Biochemist: Which surface of the target does this nanobody cover? The target is a thiol-disulfide isomerase or thioredoxin.

Target sequence: MRGYDRRTFLTATGAAVTALSGCTQLPGSRDGPGASGDGDAGTGDGAQTLDTLDVGGSPGETMAVVPDGTVTLLDFFATYCAPCKPQMAELREVRSAFPDVHMLSITWERDAATVRSFWREYDGTWPVAMDPEVETGPVYDVRALPTMLVVDADGAETWRHKGLAAAATIETELEAARQ

Starting nanobody: QVQLQESGGGLVQAGGSLRLSCAASGRNSIFFTMGWYRQAPGKEREFVATIGLFGRADYADSVKGRFTISRDNAKNTVYLQMNSLKPEDTAVYYCAAGQPESVDEPVRNEEDYEYWGQGTQVTVSS

Predicted structure:
């Protein structure tokens, strides 16, 4: 019975407990923008951002993971993942054919030098970000690497793929998501 | 080269608690599963607990309710909080890490663990 009384106190005083008031502004809210719209799974935080590395075609800027109003291609990868290497050539073709799509590769790895070397070696021409806290894994329910997601302009996931995907397949799904 | 280093073992009286830690070091590695095994003198190594990348955990029946596994992905570290310790928990505890196909399925099979620590001794006295 010990743990049941905390609920009754927390609503009484929002005053100096700015963390509670700030908590409603905080990330992780399950009740984000009413529709679970931008989130598969209704993340409640359509403003999730990651820092990209400054290497190759990656600008070194903070970017939204899934911005409003545009089609997004997310690529979850790792530098030690064998199929992720040939995937880079397919993604370069996609980047060239769809320059207006929000394209972002995400790794959970912690060593930026290793990721920069991979982007240079395999000629990454689009943004790459690191997420060492693995915050994006549960949010997008990524269960294996590589995994790609297409998300439409309304924030709905329209396609998901595990393993190596041909550029033509990805482009078909991006075109469908534009409709 | 990946290395796993356990710490936190020692001598404790029955009913006591210990917290084991295992830090993975080496090149840029993330492990989809990390776990704890133990081996008492004269016995086979046995499963204790495992945890997937997103925190899904599984436990041996003999420790369920007493032990809690957790992980800190940013530090590449796994923990085992051991409460209500019994003399039967006396063993060398080994940390293990692996890359199964699924990033968050708890895995009990030793063959899915590529890397093993040197072990830390836990001794529970009466």
């Amino acid at each position: 019975m010990r743990g049941y009384d905390r609920r009754t106190f927390l609503t009484a005083t929002g005053a100096a407990v700015t963390a509670l008031s700030g908590c409603t502004q905080l990330p992780g809210s399950r009740d984000g923008p009413g529709a679970s719209g931008d989130g598969d799974a209704g993340t409640g935080d359509g403003a999730q951002t990651l820092d990209t590395l400054d290497v190759g075609g990656s600008p070194g800027e903070t970017m939204a993971v899934v911005p409003d109003g545009t089609v997004t291609l997310l690529d979850f990868f790792a530098t030690y993942c064998a199929p992720c290497k040939p995937q880079m050539a397919e993604l370069r073709e996609v980047r060239s054919a769809f320059p207006d799509v929000h394209m972002l590769s995400i790794t959970w790895e912690r060593d930026a030098a290793t990721v920069r070397s991979f982007w240079r070696e395999y000629d990454g021409t689009w943004p790459v970000a690191m997420d060492p806290e693995v915050e994006t894994g549960p949010v997008y329910d990524v269960r294996a690497l590589p995994t790609m997601l297409v998300v439409d302009a309304d924030g709905a996931e329209t396609w998901r793929h595990k393993g190596l995907a041909a550029a033509a397949t990805i482009e078909t799904e991006l075109e469908a998501a534009r409709q | 080269q990946v290395q796993l280093q356990e710490s936190g073992g020692g001598l404790v009286q029955a009913g006591g608690s210990l917290r084991l830690s295992c830090a993975a070091s080496g090149r840029n590695s993330i492990f989809f599963t990390m776990g704890w095994y133990r081996q008492a003198p004269g016995k086979e190594r046995e499963f204790v607990a495992t945890i997937g990348l997103f925190g899904r955990a599984d436990y041996a029946d003999s420790v369920k309710g007493r032990f809690t596994i957790s992980r800190d992905n940013a530090k590449n570290t796994v923990y085992l909080q051991m409460n209500s310790l019994k003399p039967e928990d006396t063993a060398v505890y080994y940390c293990a890490a692996g890359q199964p196909e699924s990033v968050d399925e708890p895995v009990r099979n030793e063959e899915d663990y590529e890397y093993w620590g040197q072990g830390t001794q836990v001794t529970v006295s009466s």

Structural biologist: Mostly loops. The target offers nonpolar surface at Tyr80, Trp108, Val134, Val142 and Leu145, plus Gly137 and Pro138 in a helix. Its charged residues here include Glu109, Arg110, Asp111 and Arg143. Numbering is sequential along each chain, without an antibody scheme. Every structure and binding verdict comes from computation rather than measurement.

Biochemist: The first step pairs F54K with V103I. Does that weaken or strengthen the grip?

Structural biologist: Binder Phe54, in CDR2, rests against target Trp108, Val134, Gly137, Pro138 and Val142. Val103, in CDR3, lies against target Arg143, their backbones hydrogen-bonded. The pair is predicted to weaken the grip greatly, with no reliable pose. Lysine's charge probably suits that nonpolar patch poorly, but either swap could be responsible.

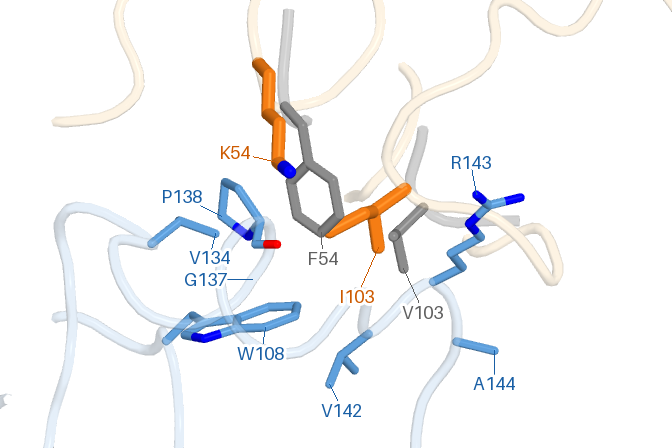
F54K and V103I near target Trp108, Val134 and Arg143, with old side chains gray, new ones orange and target residues blue. Each close-up shows one of several predicted models, with close polar atoms joined by dashes; the text follows the consensus of the predictions, so the two can differ.

Biochemist: Would ordering F54W with E105Y give me a better binder?

Structural biologist: Binder Phe54 covers that same patch, while Glu105 in CDR3 has no lasting contact. No, a worse binder is predicted, and its placement is uncertain. Tryptophan may be too bulky, though the swaps cannot be separated.

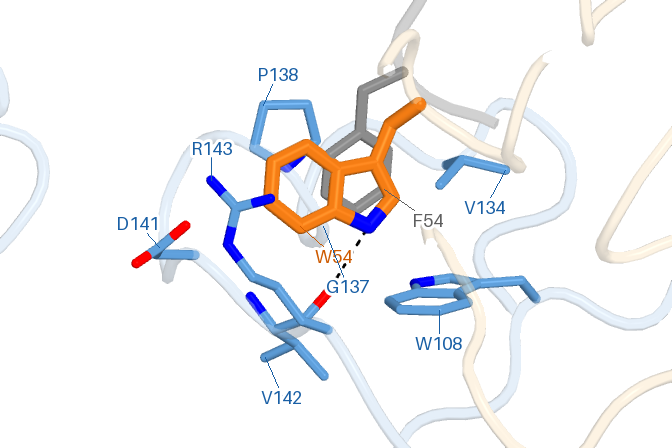
F54W beside target Trp108, Val134, Pro138 and Val142.

Biochemist: Is V103A alone predicted to be better?

Structural biologist: It shortens the valine lying against target Arg143. No, predicted far worse, with no convincing pose. Alanine could still make the backbone bond, so I infer that valine's branched side chain helps hold it in place.

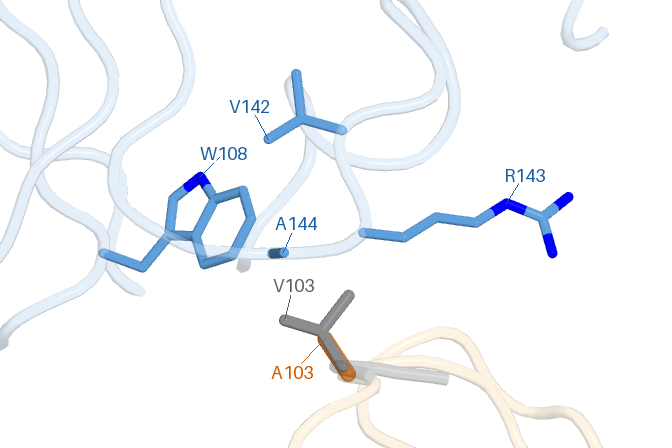
V103A near target Val142, Arg143 and Ala144.

Biochemist: Assess whether F54Y damages binding.

Structural biologist: This adds a hydroxyl to the ring on the target's Trp108 and Val134 patch. It doesn't; predicted binding improves. Tyr54 keeps the old contacts except Trp108 and hydrogen-bonds to target Val142's backbone, which plausibly anchors the ring. At target Tyr80, binder Gln99 gains a hydrogen bond while binder Ile30 loses contact. This becomes the template, the best design so far, on which the next swap is made.

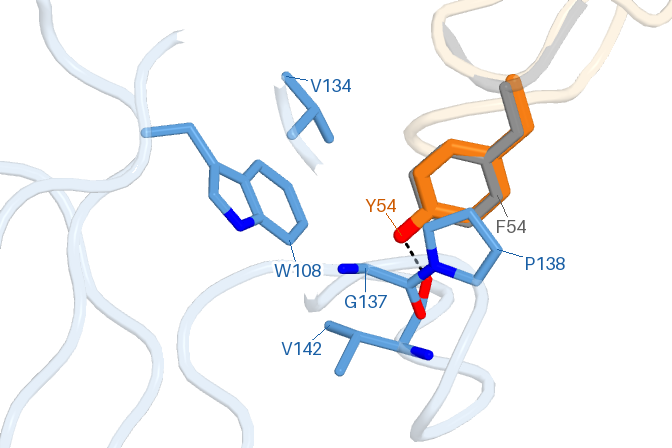
F54Y among target Trp108, Val134, Gly137, Pro138 and Val142.

Biochemist: Were the binder to carry Q99N, how would it fare?

Structural biologist: Gln99, in CDR3, both leans on and hydrogen-bonds to target Tyr80. The variant is predicted on par with the template, which stays. The shorter asparagine only grazes Tyr80, while binder Ile30 picks up target Glu109. Perhaps the bond matters little, or the new contact compensates.

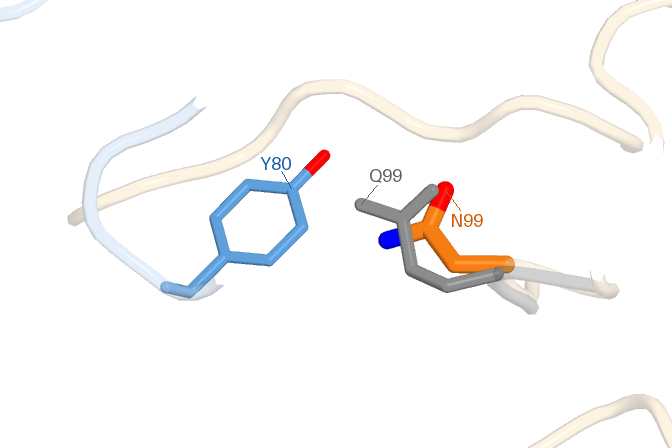
Q99N beside target Tyr80.

Biochemist: Should V103D go into the affinity-maturation round?

Structural biologist: In the template, Val103 touches target Arg143 and Ala144 and retains its backbone bond. No; it seems to undermine predicted binding severely, leaving no dependable pose. Aspartate might look like a partner for arginine, but this spot apparently needs nonpolar packing.

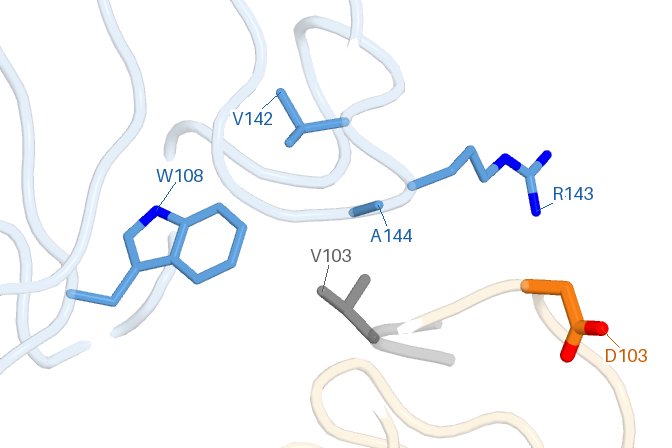
V103D near target Val142, Arg143 and Ala144.

Biochemist: Does G98L weaken or strengthen the grip?

Structural biologist: Gly98, in CDR3, makes no consistent target contact. Neither; the modelled grip is essentially unchanged, so glycine stays. Leucine finds no steady partner either, which probably explains the indifference.

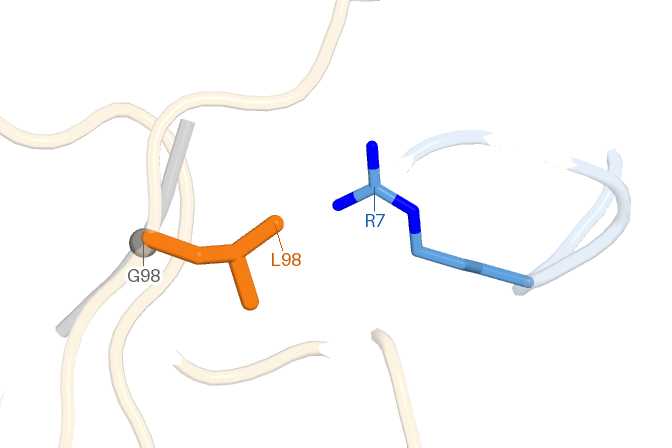
G98L shown with target Arg7.

Biochemist: Would ordering F32Y with Y54F give me a better binder?

Structural biologist: Phe32, in CDR1, sits against target Leu145, and binder Tyr54 covers its patch and bonds to target Val142. No, a much worse binder is expected. Tyr32 only brushes target Tyr80 and Leu145. Phe54 regains target Trp108 but lacks the hydrogen bond, and binder Gln99 loses its bond to Tyr80. Undoing the earlier gain probably contributes; the share of F32Y is unclear.

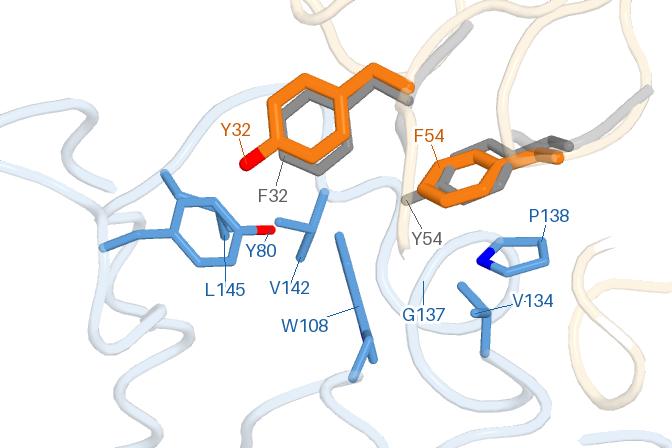
F32Y and Y54F with target Tyr80, Trp108, Val142 and Leu145.

Biochemist: Is the variant with N28R and V103W predicted to be better?

Structural biologist: Asn28, in CDR1, hydrogen-bonds to target Glu109 and the Arg110 backbone, and touches Asp111. Binder Val103 lies along target Arg143 and Ala144. No, predicted far worse, with no trustworthy pose. Tryptophan may crowd the valine's spot, and arginine may disrupt the polar contacts, but this step isolates neither.

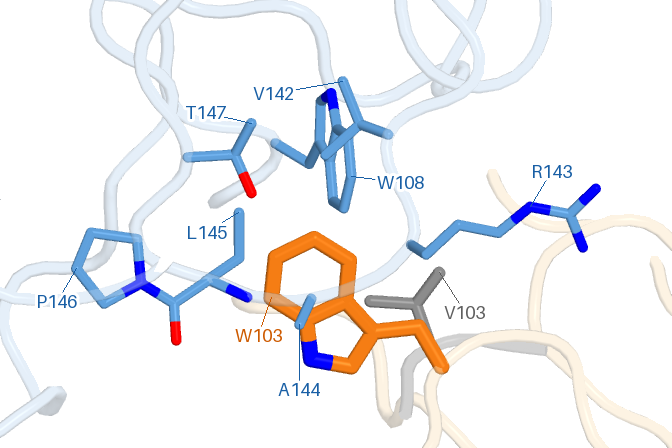
V103W near target Trp108, Arg143, Ala144 and Leu145.

Biochemist: Assess whether F32R damages binding.

Structural biologist: It removes the binder's ring from target Leu145. It does; predicted binding suffers badly. The variant cannot be placed with confidence, but a charged, flexible side chain is presumably a poor partner for leucine.

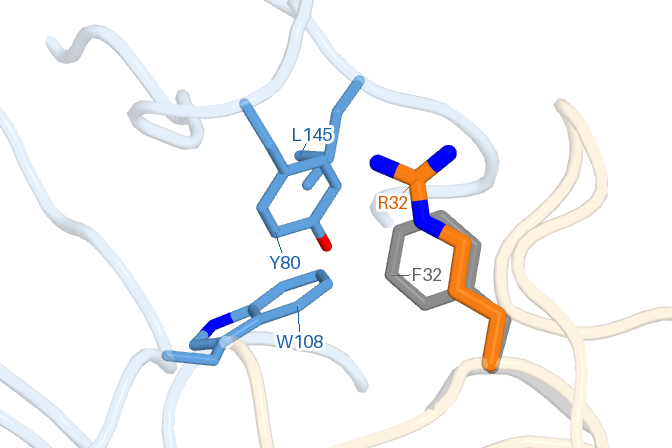
F32R with target Tyr80, Trp108 and Leu145.

Biochemist: Were the binder to carry F32L instead, how would it fare?

Structural biologist: That replaces the same ring on target Leu145 with another nonpolar group. It is predicted to fare worse than the template. Leu32 misses Leu145 and just skims target Tyr80. Binder Gln99 loses its Tyr80 bond, though binder Ile30 gains target Glu109. Greasiness alone seems insufficient without phenylalanine's reach and shape.

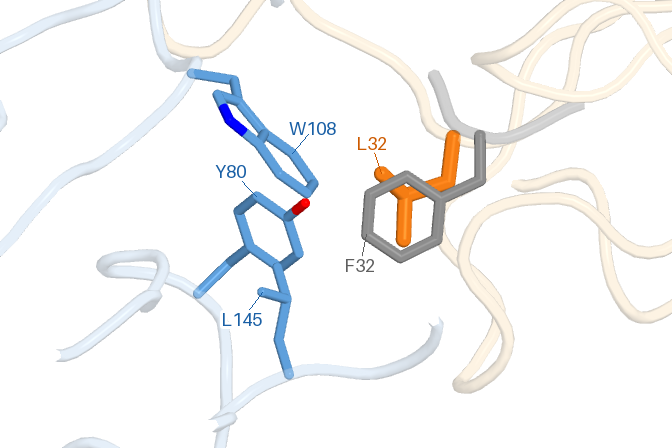
F32L with target Tyr80, Trp108 and Leu145.

Biochemist: Should S29T go into the maturation round?

Structural biologist: Ser29, in CDR1, rests on target Tyr80. Yes; it seems to boost predicted binding, and joins the template. Thr29 itself hardly meets Tyr80, but the pose shifts. Binder Asn28 gains hydrogen bonds to the backbone of target Arg110 and Asp111, and binder Ile30 reaches target Glu109. The benefit looks indirect, perhaps because branched threonine reshapes the loop.

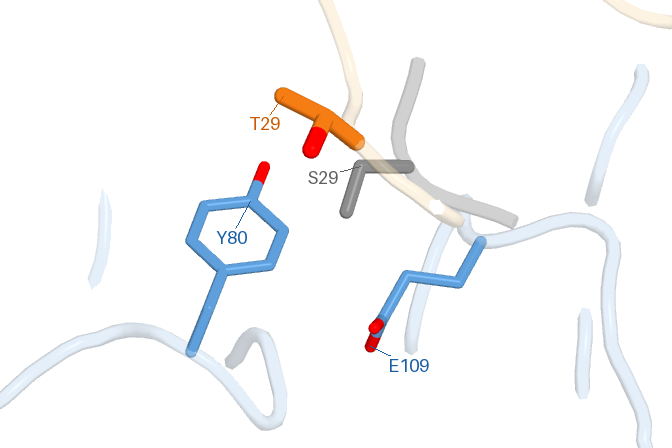
S29T near target Tyr80 and Glu109.

Biochemist: Does Y54H weaken or strengthen the grip?

Structural biologist: Binder Tyr54 now touches target Trp108, Val134, Gly137, Pro138 and Val142, bonding to the last one's backbone. The swap weakens the predicted grip. In a different pose, His54 hydrogen-bonds to the backbones of target Trp108 and Pro132 and lies against Arg110. The smaller, more polar ring probably holds the nonpolar patch less well.

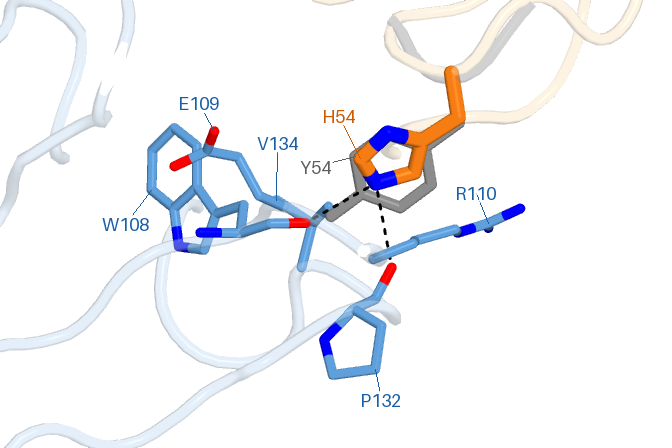
Y54H with target Trp108, Arg110 and Pro132.

Biochemist: Would ordering R27T with S102E give me a better binder?

Structural biologist: Arg27, in CDR1, only grazes target Arg110, as Ser102, in CDR3, does target Arg143. Yes, a better binder is predicted, and both swaps enter the template. The pose shifts, and Thr27's backbone hydrogen-bonds to Arg110, while Glu102 still scarcely reaches Arg143. Binder Thr29 settles on target Tyr80 and framework Ala74 on target Pro132, though binder Asn28 stops packing against target Asp111. Less positive charge near those arginines may help, but neither swap can be credited alone.

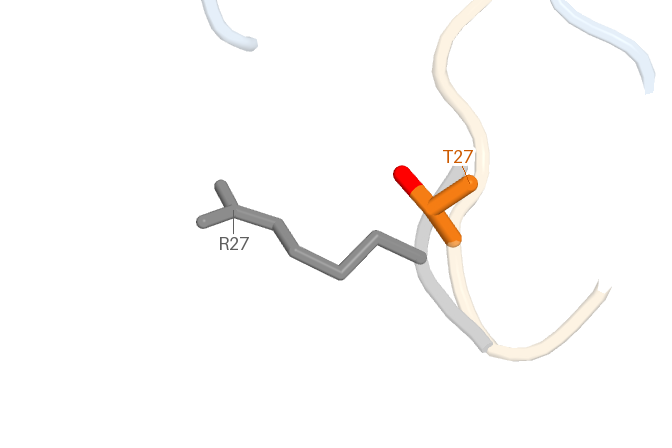
R27T, with no target residue close enough to be drawn.

Biochemist: Is the variant with L53I and Y54V predicted to be better?

Structural biologist: Both CDR2 residues touch target Trp108 and Val134, and Tyr54 also covers Gly137 and Pro138 and bonds to Val142. No, predicted far worse. Ile53 keeps leucine's partners, but Val54 retains only Gly137 and Pro138. As the pose shifts, backbone bonds from binder Thr29 to target Arg110 and binder Ala74 to target Pro132 disappear. Binder Phe32 gains target Ala144, and binder Asp72 moves away from the like charge of target Glu133, apparently without compensating. I suspect the lost tyrosine, though this step doesn't isolate it.

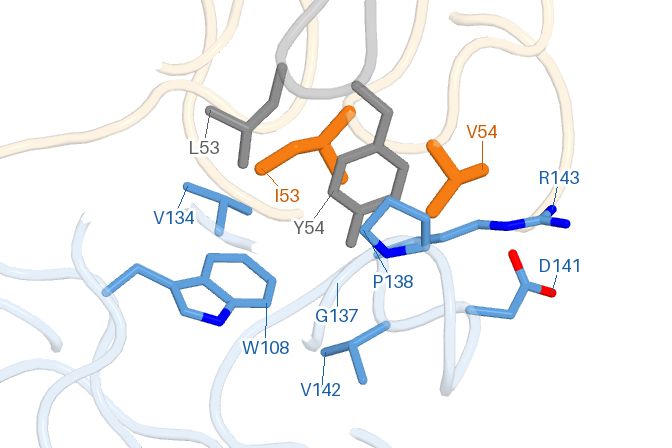
L53I and Y54V near target Trp108, Val134, Pro138 and Val142.

Biochemist: Which design comes out best overall?

Structural biologist: The one carrying R27T, S29T, F54Y and S102E. It is predicted to bind far better than the start, with a confidently modelled interface.

Final sequence: QVQLQESGGGLVQAGGSLRLSCAASGTNTIFFTMGWYRQAPGKEREFVATIGLYGRADYADSVKGRFTISRDNAKNTVYLQMNSLKPEDTAVYYCAAGQPEEVDEPVRNEEDYEYWGQGTQVTVSS

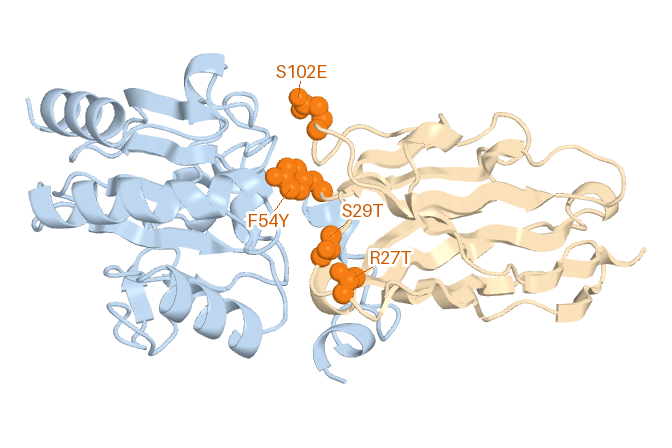
The final complex, with the target pale blue, the binder pale orange and side chains that differ from the start as orange spheres.

Biochemist: So what does this target want from a binder?

Structural biologist: The predictions favor fitted nonpolar side chains supported by hydrogen bonds to the target's backbone. Binder Leu53 and Tyr54 cover target Trp108 and Val134, with tyrosine also bonding to Val142. Binder position 32 favors phenylalanine against target Leu145, and position 103 valine along target Arg143 and Ala144. In CDR1, small polar Thr27, Asn28 and Thr29 engage the target loop around Arg110. Glu102 in the binder is favored only as tried, alongside Thr27, while positions 98 and 99 each tolerate a swap without gain.

The predictions argue against histidine at 54, arginine or leucine at 32, and alanine or aspartate at 103. Lysine, tryptophan or valine at 54, tyrosine at 32, and isoleucine or tryptophan at 103 also look unfavorable, though that evidence comes only from paired swaps.